Client: The target is the resolvase from Nodosilinea sp. LEGE 07088, possibly just one domain: MGATAEDAMPLLSVEAVQKYLNRSRASVYRYANTDPDLLNPPYDSTKLNPEVRRDKDDPLEFRPQEVRRFAEEVLGLHPTIQIQPPEETLTHDLMRQMLQELRAIRELLEGREME

The starting design is a 94-residue minibinder: DKDKKDEEEKKYLKEILSLLEEIEKLLDKLDKKGRYSGEIKAMIKKLKKIIRMAEELKNGDIDPDEISDDLKKLLKKIKKFHKIIKEFFKKEKR

Predicted starting complex, target first:
Amino acid sequence: MGATAEDAMPLLSVEAVQKYLNRSRASVYRYANTDPDLLNPPYDSTKLNPEVRRDKDDPLEFRPQEVRRFAEEVLGLHPTIQIQPPEETLTHDLMRQMLQELRAIRELLEGREME
Amino acid sequence: DKDKKDEEEKKYLKEILSLLEEIEKLLDKLDKKGRYSGEIKAMIKKLKKIIRMAEELKNGDIDPDEISDDLKKLLKKIKKFHKIIKEFFKKEKR
């Protein structure tokens, strides 16, 4: 009849969000919609929005449905299809592209140094 | 293990730095020939900034979740530098 089971679930701590997203603690704080001058900033769909706090010293907590929304909509995480293996491929591919660029620069400059 | 992944990434960054330093030496040689001295000096300044960025990535405490963004930024700077060099020497052939 009304609310989904996720609406009734307990709030998630930063540590629980780390496990859910498979991300570092620093990343979770970077995602979080917080502001040093506003205790509870307005909703921002590009960020991970915490629950309203009464005091700055209260811990950040998140609704499970908000964590899921952020994972799917902002991070692009898709729990049903994960065929492609490696994250190492992205960083290694970037560094291989850098090497390719630098080798081309070296070849160009070697040609000009020879005159 | 995090330490093993860091070592492989540092190995790549070491190779990138070696090439950047070779390119710096080649630019220094071209600068000493005197044909292009103003433009080559500007290229050397840009290259030194790229070298500093690569050194910071190799030696720094980089957040593992952010290293790919830092690498994208470094690659963009390298591609822009490559374009500058190609366009400069394309004009010199004409």

Where do they meet?

Consultant: Mainly along a target helix running from Leu90 to Glu113. The binder's first and third helices flank a greasy stripe formed by target Met95, Met98, Leu99, Leu102, Ile105 and Leu109, with charged residues along its edges. All structures and binding changes here are predictions, not measurements. Each mutant is compared with the template, the best design so far.

Client: What does Tyr12→Asn + Leu30→Gln + Leu74→Tyr + Ile85→Leu do to the starting binder?

Consultant: Predicted binding is reduced. Tyr12 covers target His92, Met95, Arg96 and Leu99, whereas the small asparagine reaches only Met95 and Leu99. Gln30 trades packing for a backbone hydrogen bond, and Tyr74 and Leu85 only graze the target. Thinner packing is the likely cost.

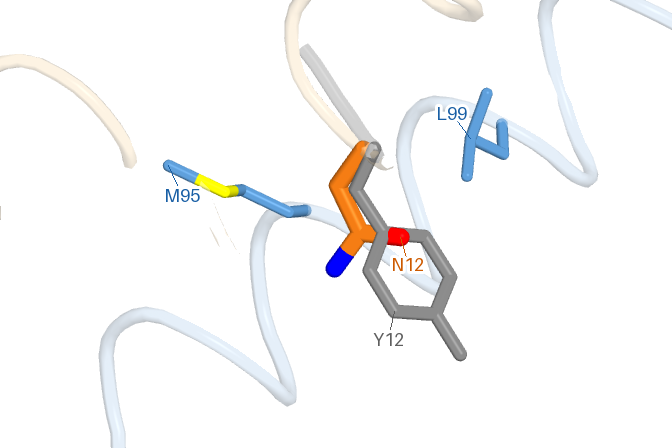
Tyr12→Asn beside target Met95 and Leu99, with the old side chain gray, the new one orange and target residues blue. Each close-up shows one of several predicted models, with close polar atoms joined by dashes; the discussion ignores those that don't recur across predictions.

Client: And Leu26→Lys + Tyr36→Leu + Phe89→Val + Lys93→Asn?

Consultant: Predicted binding is essentially unchanged. Lys26 still lies against target Arg106 and Leu109, and its charged tip pairs with Glu110 and Glu113. Asn93 hydrogen-bonds to target Arg112, but Val89 loses Leu108 and Leu109. Gains and losses may cancel.

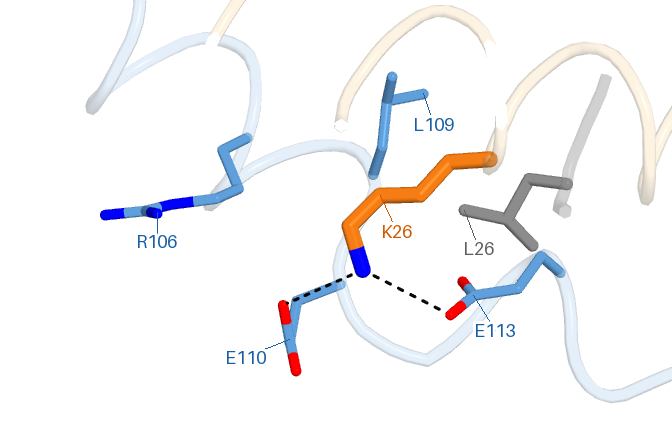
Leu26→Lys with target Arg106, Leu109, Glu110 and Glu113.

Client: What about Leu19→Phe + Glu22→Asp + Ile23→Val + Leu74→Phe?

Consultant: These reduce predicted binding. Phe19 additionally reaches target Leu99 and Arg103, Asp22 keeps the salt bridge to Arg106, and Phe74 stays on Met98. The shorter Val23, however, lets go of target Leu102, which may matter more than the added aromatic surface.

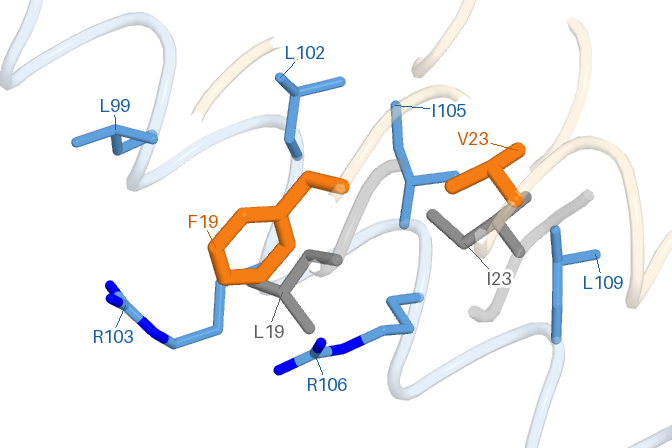
Leu19→Phe and Ile23→Val near target Leu99, Leu102, Ile105 and Arg106.

Client: How does Ile23→Arg + Leu27→Phe + Ile67→Lys + Ile85→Leu fare?

Consultant: Predicted binding is reduced. Arg23 hydrogen-bonds to the backbone of target Leu102, but loses Ile105 and brings a positive charge near Arg106. That seems a poor exchange in an oily spot. Phe27 and Leu85 keep their predecessors' partners.

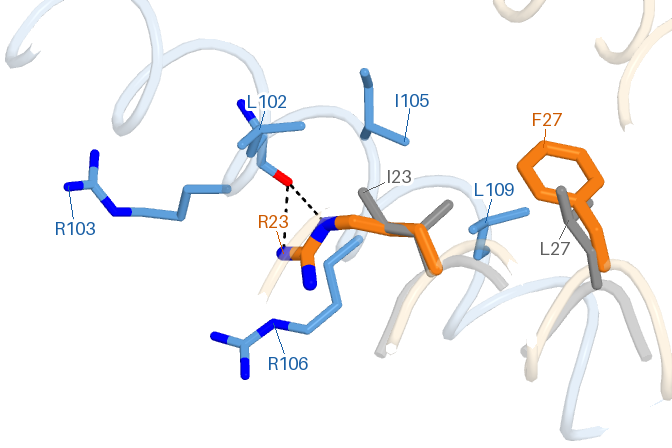
Ile23→Arg and Leu27→Phe around target Leu102, Ile105, Arg106 and Leu109.

Client: And Glu8→Tyr + Glu66→Ile + Leu71→Tyr + Glu92→Asp?

Consultant: There is little change in predicted binding. Tyr8 rests on target His92 as the glutamate does, and Tyr71 keeps Thr91, Met95 and Met98 while losing Leu94. Both positions appear to have room for a ring. The other mutations are peripheral.

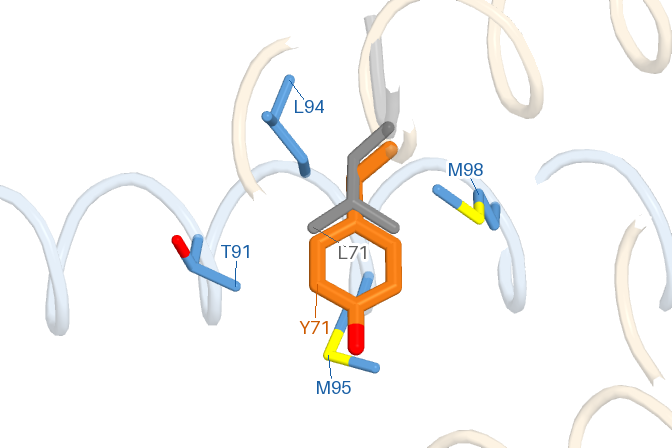
Leu71→Tyr with target Thr91, Leu94, Met95 and Met98.

Client: What happens with Tyr12→His + Leu30→Ala + His82→Tyr + Glu92→Gly?

Consultant: Predicted binding is reduced. His12 retains only target Met95, Ala30 leaves Arg112 and Glu113, and Tyr82 gives up the hydrogen bond to Glu101. Both ends and the middle of the interface lose something, so no single cause stands out.

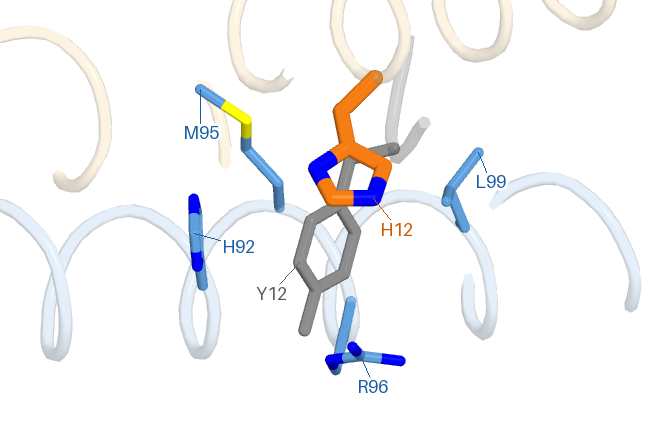
Tyr12→His near target His92, Met95, Arg96 and Leu99.

Client: And Leu13→Asn + Ile23→Val + Leu26→Gln + Phe81→Met?

Consultant: The result is reduced predicted binding. Asn13 and Met81 now only brush target Met95 and Ile105, respectively. Val23 loses target Leu102 and Arg106, and Gln26 keeps just Leu109. Smaller or more polar side chains probably leave the stripe less well covered.

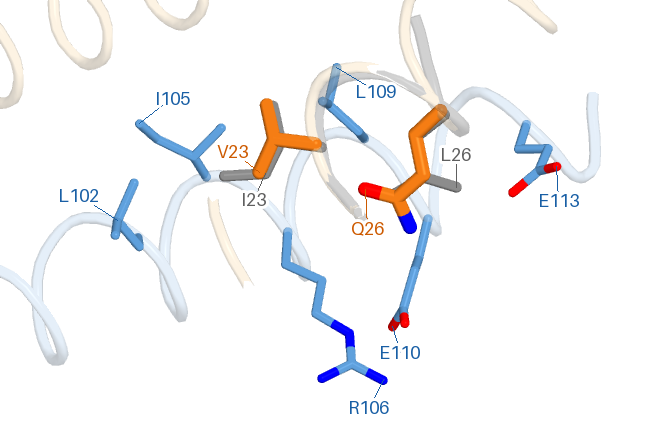
Ile23→Val and Leu26→Gln along target Leu102, Ile105, Arg106 and Leu109.

Client: What of Leu13→Ile + Ile16→Leu + Leu19→Trp + Ile78→Arg?

Consultant: Predicted binding is greatly reduced, and no reliable bound arrangement emerges. In the template, Ile16 and Ile78 share target Met98 and Leu102, with Leu19 alongside. Burying arginine's charge or crowding in tryptophan could disrupt this core, but there are no dependable new contacts to confirm it.

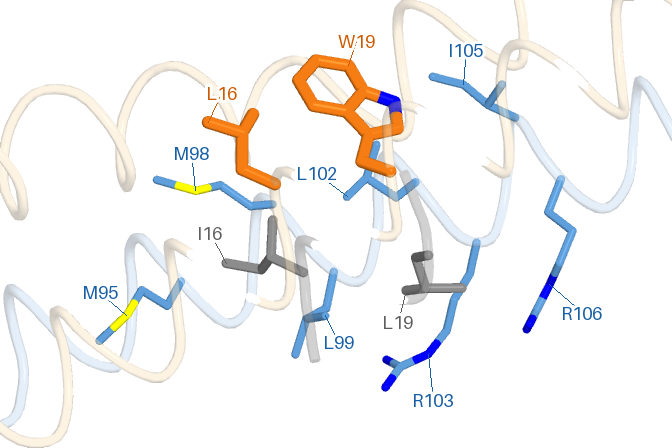
Ile16→Leu and Leu19→Trp overlaid on the template's pose near target Met95, Met98, Leu99 and Leu102.

Client: And Glu8→Leu + Asp65→Lys + Phe89→Val + Lys93→Asn?

Consultant: These leave predicted binding about unchanged. Leu8 keeps target His92, and Lys65 has no lasting partner. Val89 holds only target Leu108, while binder Ile85 picks up Ile105. The large ring at 89 seems dispensable.

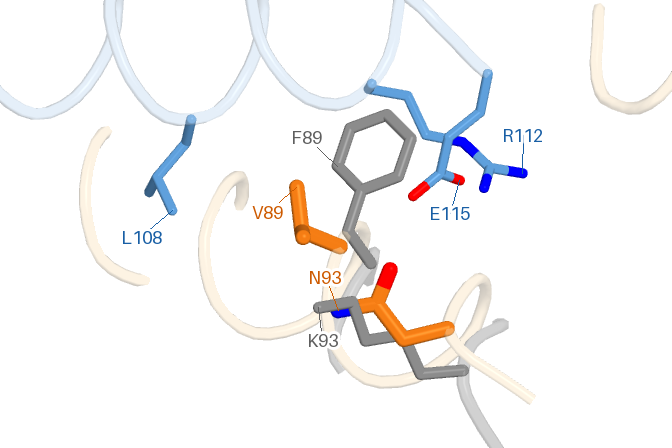
Phe89→Val and Lys93→Asn near target Leu108, Arg112 and Glu115.

Client: How about Glu9→Phe + Ile16→Met + Glu22→Asp + Asp65→Tyr?

Consultant: Predicted binding is more or less unchanged. Flexible, nonpolar Met16 preserves packing on target Met95, Met98 and Leu102, though not Leu99. Asp22 still pairs with target Arg106, suggesting that either acid serves. Phe9 shifts from target Met95 to Thr91.

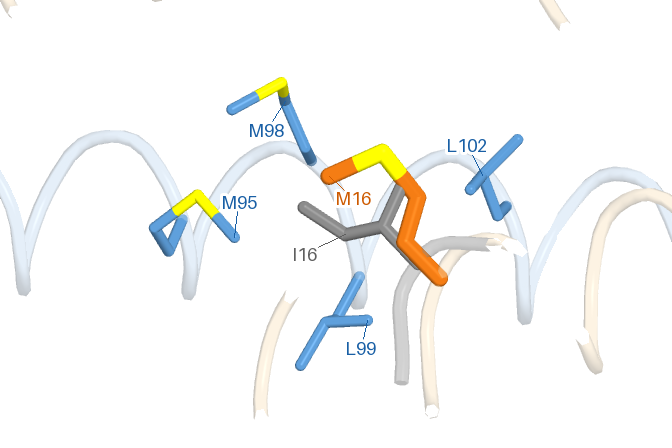
Ile16→Met with target Met95, Met98, Leu99 and Leu102.

Client: And Ile23→Met + Leu71→Val + Ile78→Met + Phe89→Met?

Consultant: Predicted binding is sharply reduced, with no trustworthy model of the complex. The template's residues here span the stripe, from Leu71 on target Met95 to Phe89 on Leu109. Every replacement is nonpolar, so shape may matter as well as greasiness, although the cause remains uncertain.

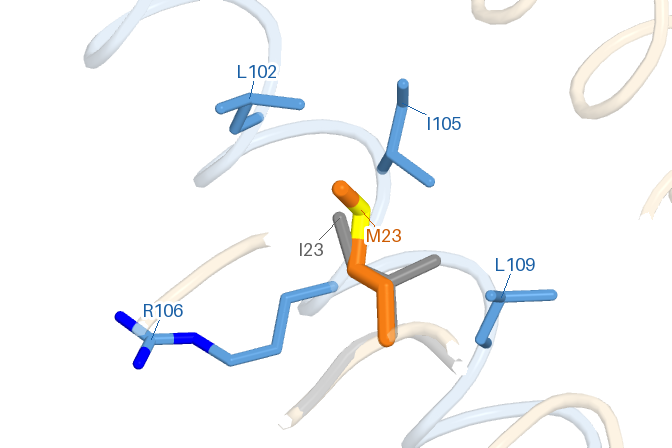
Ile23→Met overlaid on the template's pose beside target Leu102, Ile105, Arg106 and Leu109.

Client: What does Glu9→Lys + Asp65→His + Ile85→Tyr + Phe89→Trp do?

Consultant: It reduces predicted binding. Tyr85 adds target Leu109, but Trp89 leaves both Leu108 and Leu109, keeping only Arg112, while Lys9 stays on Met95. Since valine at 89 also sheds contacts and is tolerated, crowding by neighboring large rings is a more plausible explanation.

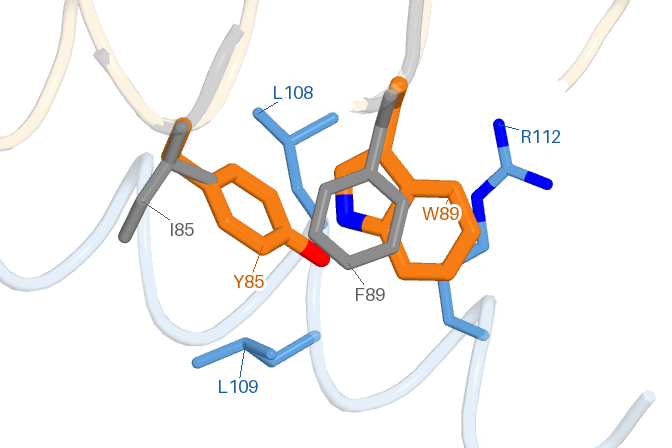
Ile85→Tyr and Phe89→Trp with target Leu108, Leu109 and Arg112.

Client: And Asp1→Ser + Glu8→Leu + Ser68→Leu + Lys79→Arg?

Consultant: Predicted binding is improved, and this mutant becomes the template. Where Ser68 hardly reaches the target, leucine packs against Leu90 and Thr91, extending the nonpolar cover. Arg79 keeps the hydrogen bond to target Gln97 and adds a salt bridge to Glu101. Those are the likeliest contributors, since Ser1 has no stable contact and Leu8 also appears in a neutral mutant.

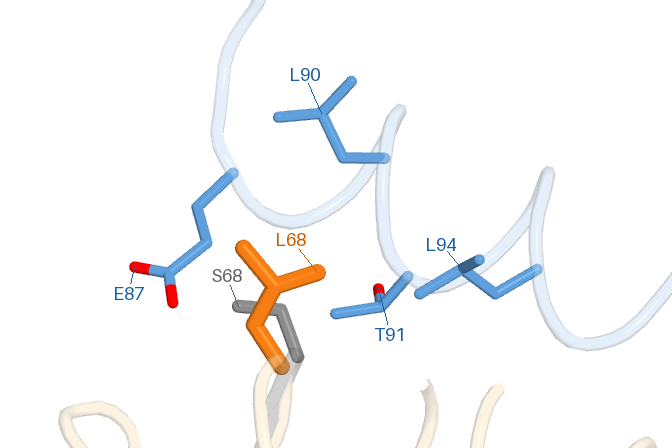
Ser68→Leu near target Glu87, Leu90, Thr91 and Leu94.

Client: On that template, what about Leu8→Gln + Tyr12→Arg + Leu20→Met + Leu74→Phe?

Consultant: Predicted binding is reduced. Gln8 loses target His92. Arg12 hydrogen-bonds to that histidine but abandons Arg96 and Leu99, while Met20 and Phe74 keep their partners. Tyrosine's broad ring again looks useful, though it never changes alone.

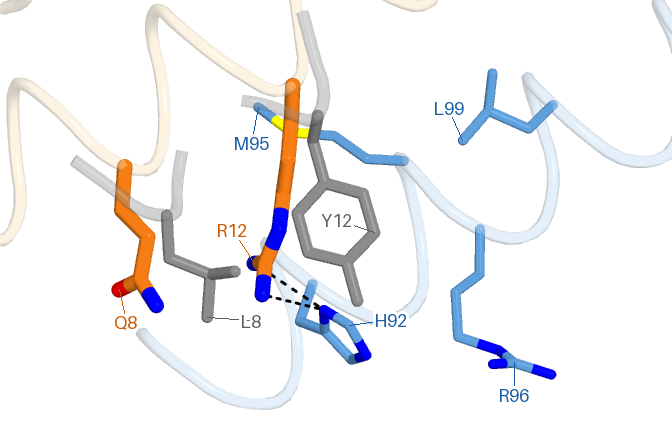
Tyr12→Arg and Leu8→Gln near target His92, Met95, Arg96 and Leu99.

Client: And Ile67→Glu + Phe81→Thr + Phe89→Val + Glu92→Met?

Consultant: Predicted binding stays roughly unchanged. Thr81 loses target Ile105 and Val89 retains only Leu108, but binder Ile85 gains Ile105, perhaps compensating. Positions 67 and 92 remain marginal.

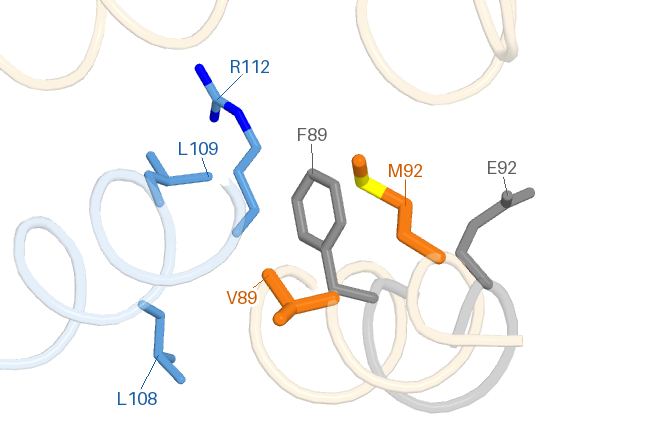
Phe89→Val and Glu92→Met near target Leu108, Leu109 and Arg112.

Client: What follows from Lys5→Ser + Glu9→Ser + Asp63→Ser + Lys86→Ala?

Consultant: Improved predicted binding, so these mutations carry forward. Ser5 gives up target Glu88, but it and Ser9 both hydrogen-bond to His92, and Ser9 keeps Met95. Ala86 meets Pro42 in a target loop, while binder His82 and Arg79 reach Pro42 and Tyr43, although the Arg79 salt bridge disappears. Shorter side chains may permit a closer fit, but their individual effects are unresolved.

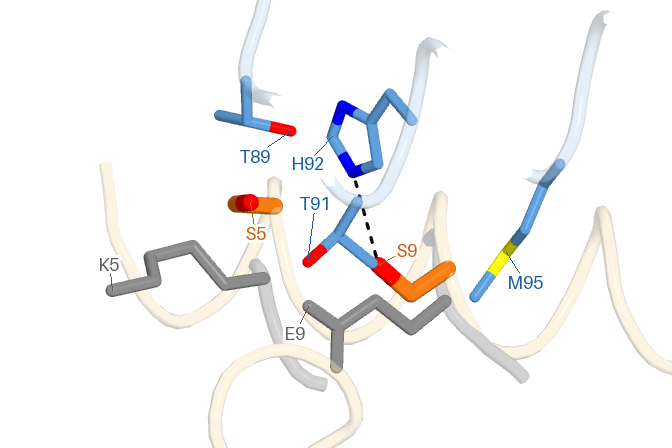
Glu9→Ser and Lys5→Ser around target Thr91, His92 and Met95.

Client: From there, what about Lys11→Leu + Leu27→Ile + Lys72→Arg + Arg94→Pro?

Consultant: Predicted binding is reduced, and the contacts do not explain why. Ile27 still meets target Leu109, Arg72 still meets Leu94, and the other positions have no lasting partner before or after.

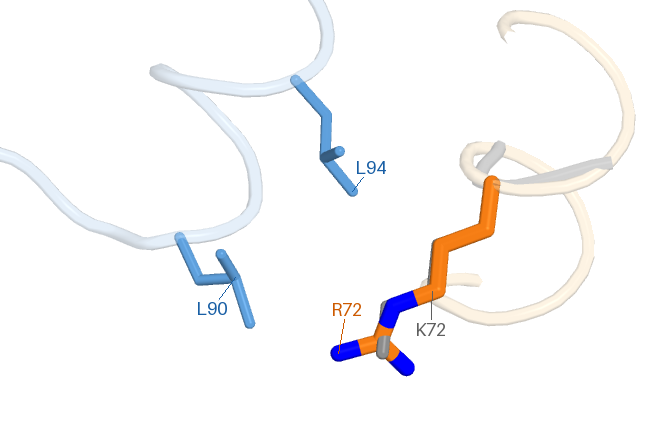
Lys72→Arg beside target Leu90 and Leu94.

Client: And Glu22→Lys + Leu27→Ile + Arg79→Glu + Lys90→Ser?

Consultant: This combination reduces predicted binding. Lys22 forfeits the salt bridge to target Arg106, and Ser90 the one to Asp35. Glu79 preserves its contacts but sets an acid beside target Glu101. Poorer charge matching is the probable cause.

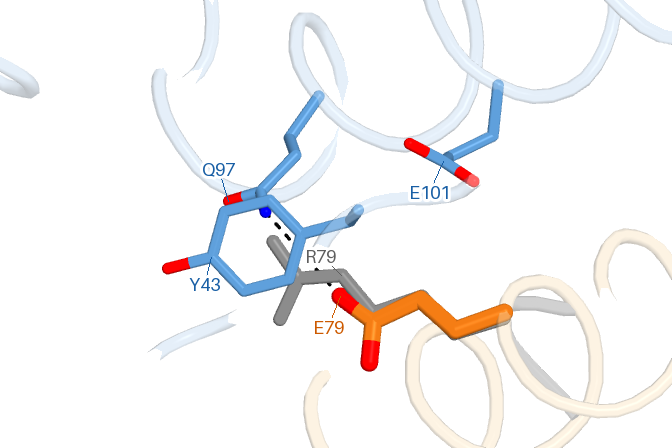
Arg79→Glu with target Tyr43, Gln97 and Glu101.

Client: How does Ser9→Thr + Glu15→Asn + Glu22→Lys + Phe89→Leu fare?

Consultant: Predicted binding is reduced. Asn15 loses the salt bridge to target Arg103, and Lys22 faces Arg106 with a like charge. Thr9 keeps its hydrogen bond to target His92, while Leu89 loses Leu109. The target's arginines appear to prefer acidic neighbors.

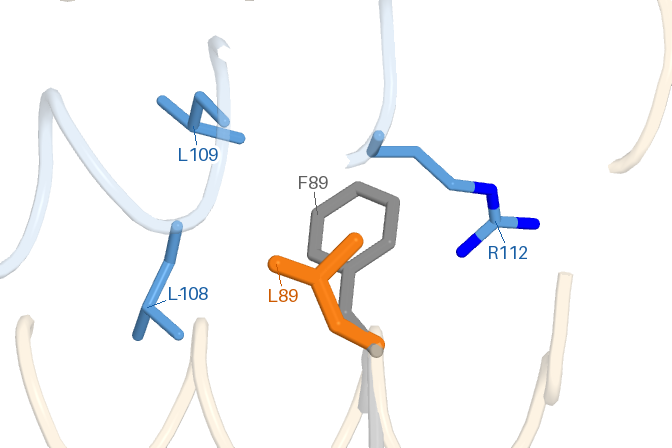
Phe89→Leu near target Leu108, Leu109 and Arg112.

Client: Which design is best overall?

Consultant: The one combining Asp1→Ser + Glu8→Leu + Ser68→Leu + Lys79→Arg with Lys5→Ser + Glu9→Ser + Asp63→Ser + Lys86→Ala. Its predicted binding is greatly improved over the start, and its interface is modelled with confidence.

Its sequence is: SKDKSDELSKKYLKEILSLLEEIEKLLDKLDKKGRYSGEIKAMIKKLKKIIRMAEELKNGDISPDEILDDLKKLLKKIRKFHKIIAEFFKKEKR

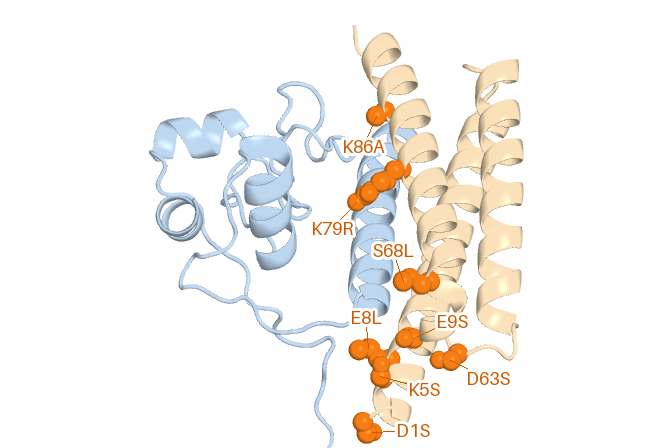
The final complex, with the target pale blue, the binder pale orange and side chains that differ from the start as orange spheres.

Client: What does this target want from a binder?

Consultant: The predictions favor a closely fitted nonpolar core, with binder Ile16, Leu19, Ile23, Leu71 and Ile78 covering the target stripe from Met95 to Ile105. Tyr12 supplies a broad ring at one end, and Leu68 extends the packing to target Leu90.

Around that core, they favor serines at binder 5 and 9 for target His92, acids at 15 and 22 for Arg103 and Arg106, and Arg79 and His82 beside Gln97 and Glu101. Ala86 and Lys90 suit the target's Pro42 and Asp35. Binder positions 8, 81 and 89 allow some variety.

They disfavor charges in the core, a shorter side chain at binder 23, a positive charge at 22, large rings at 85 and 89 together, and reshaping several core residues at once. Because the mutations come in groups, each single-position preference remains an inference.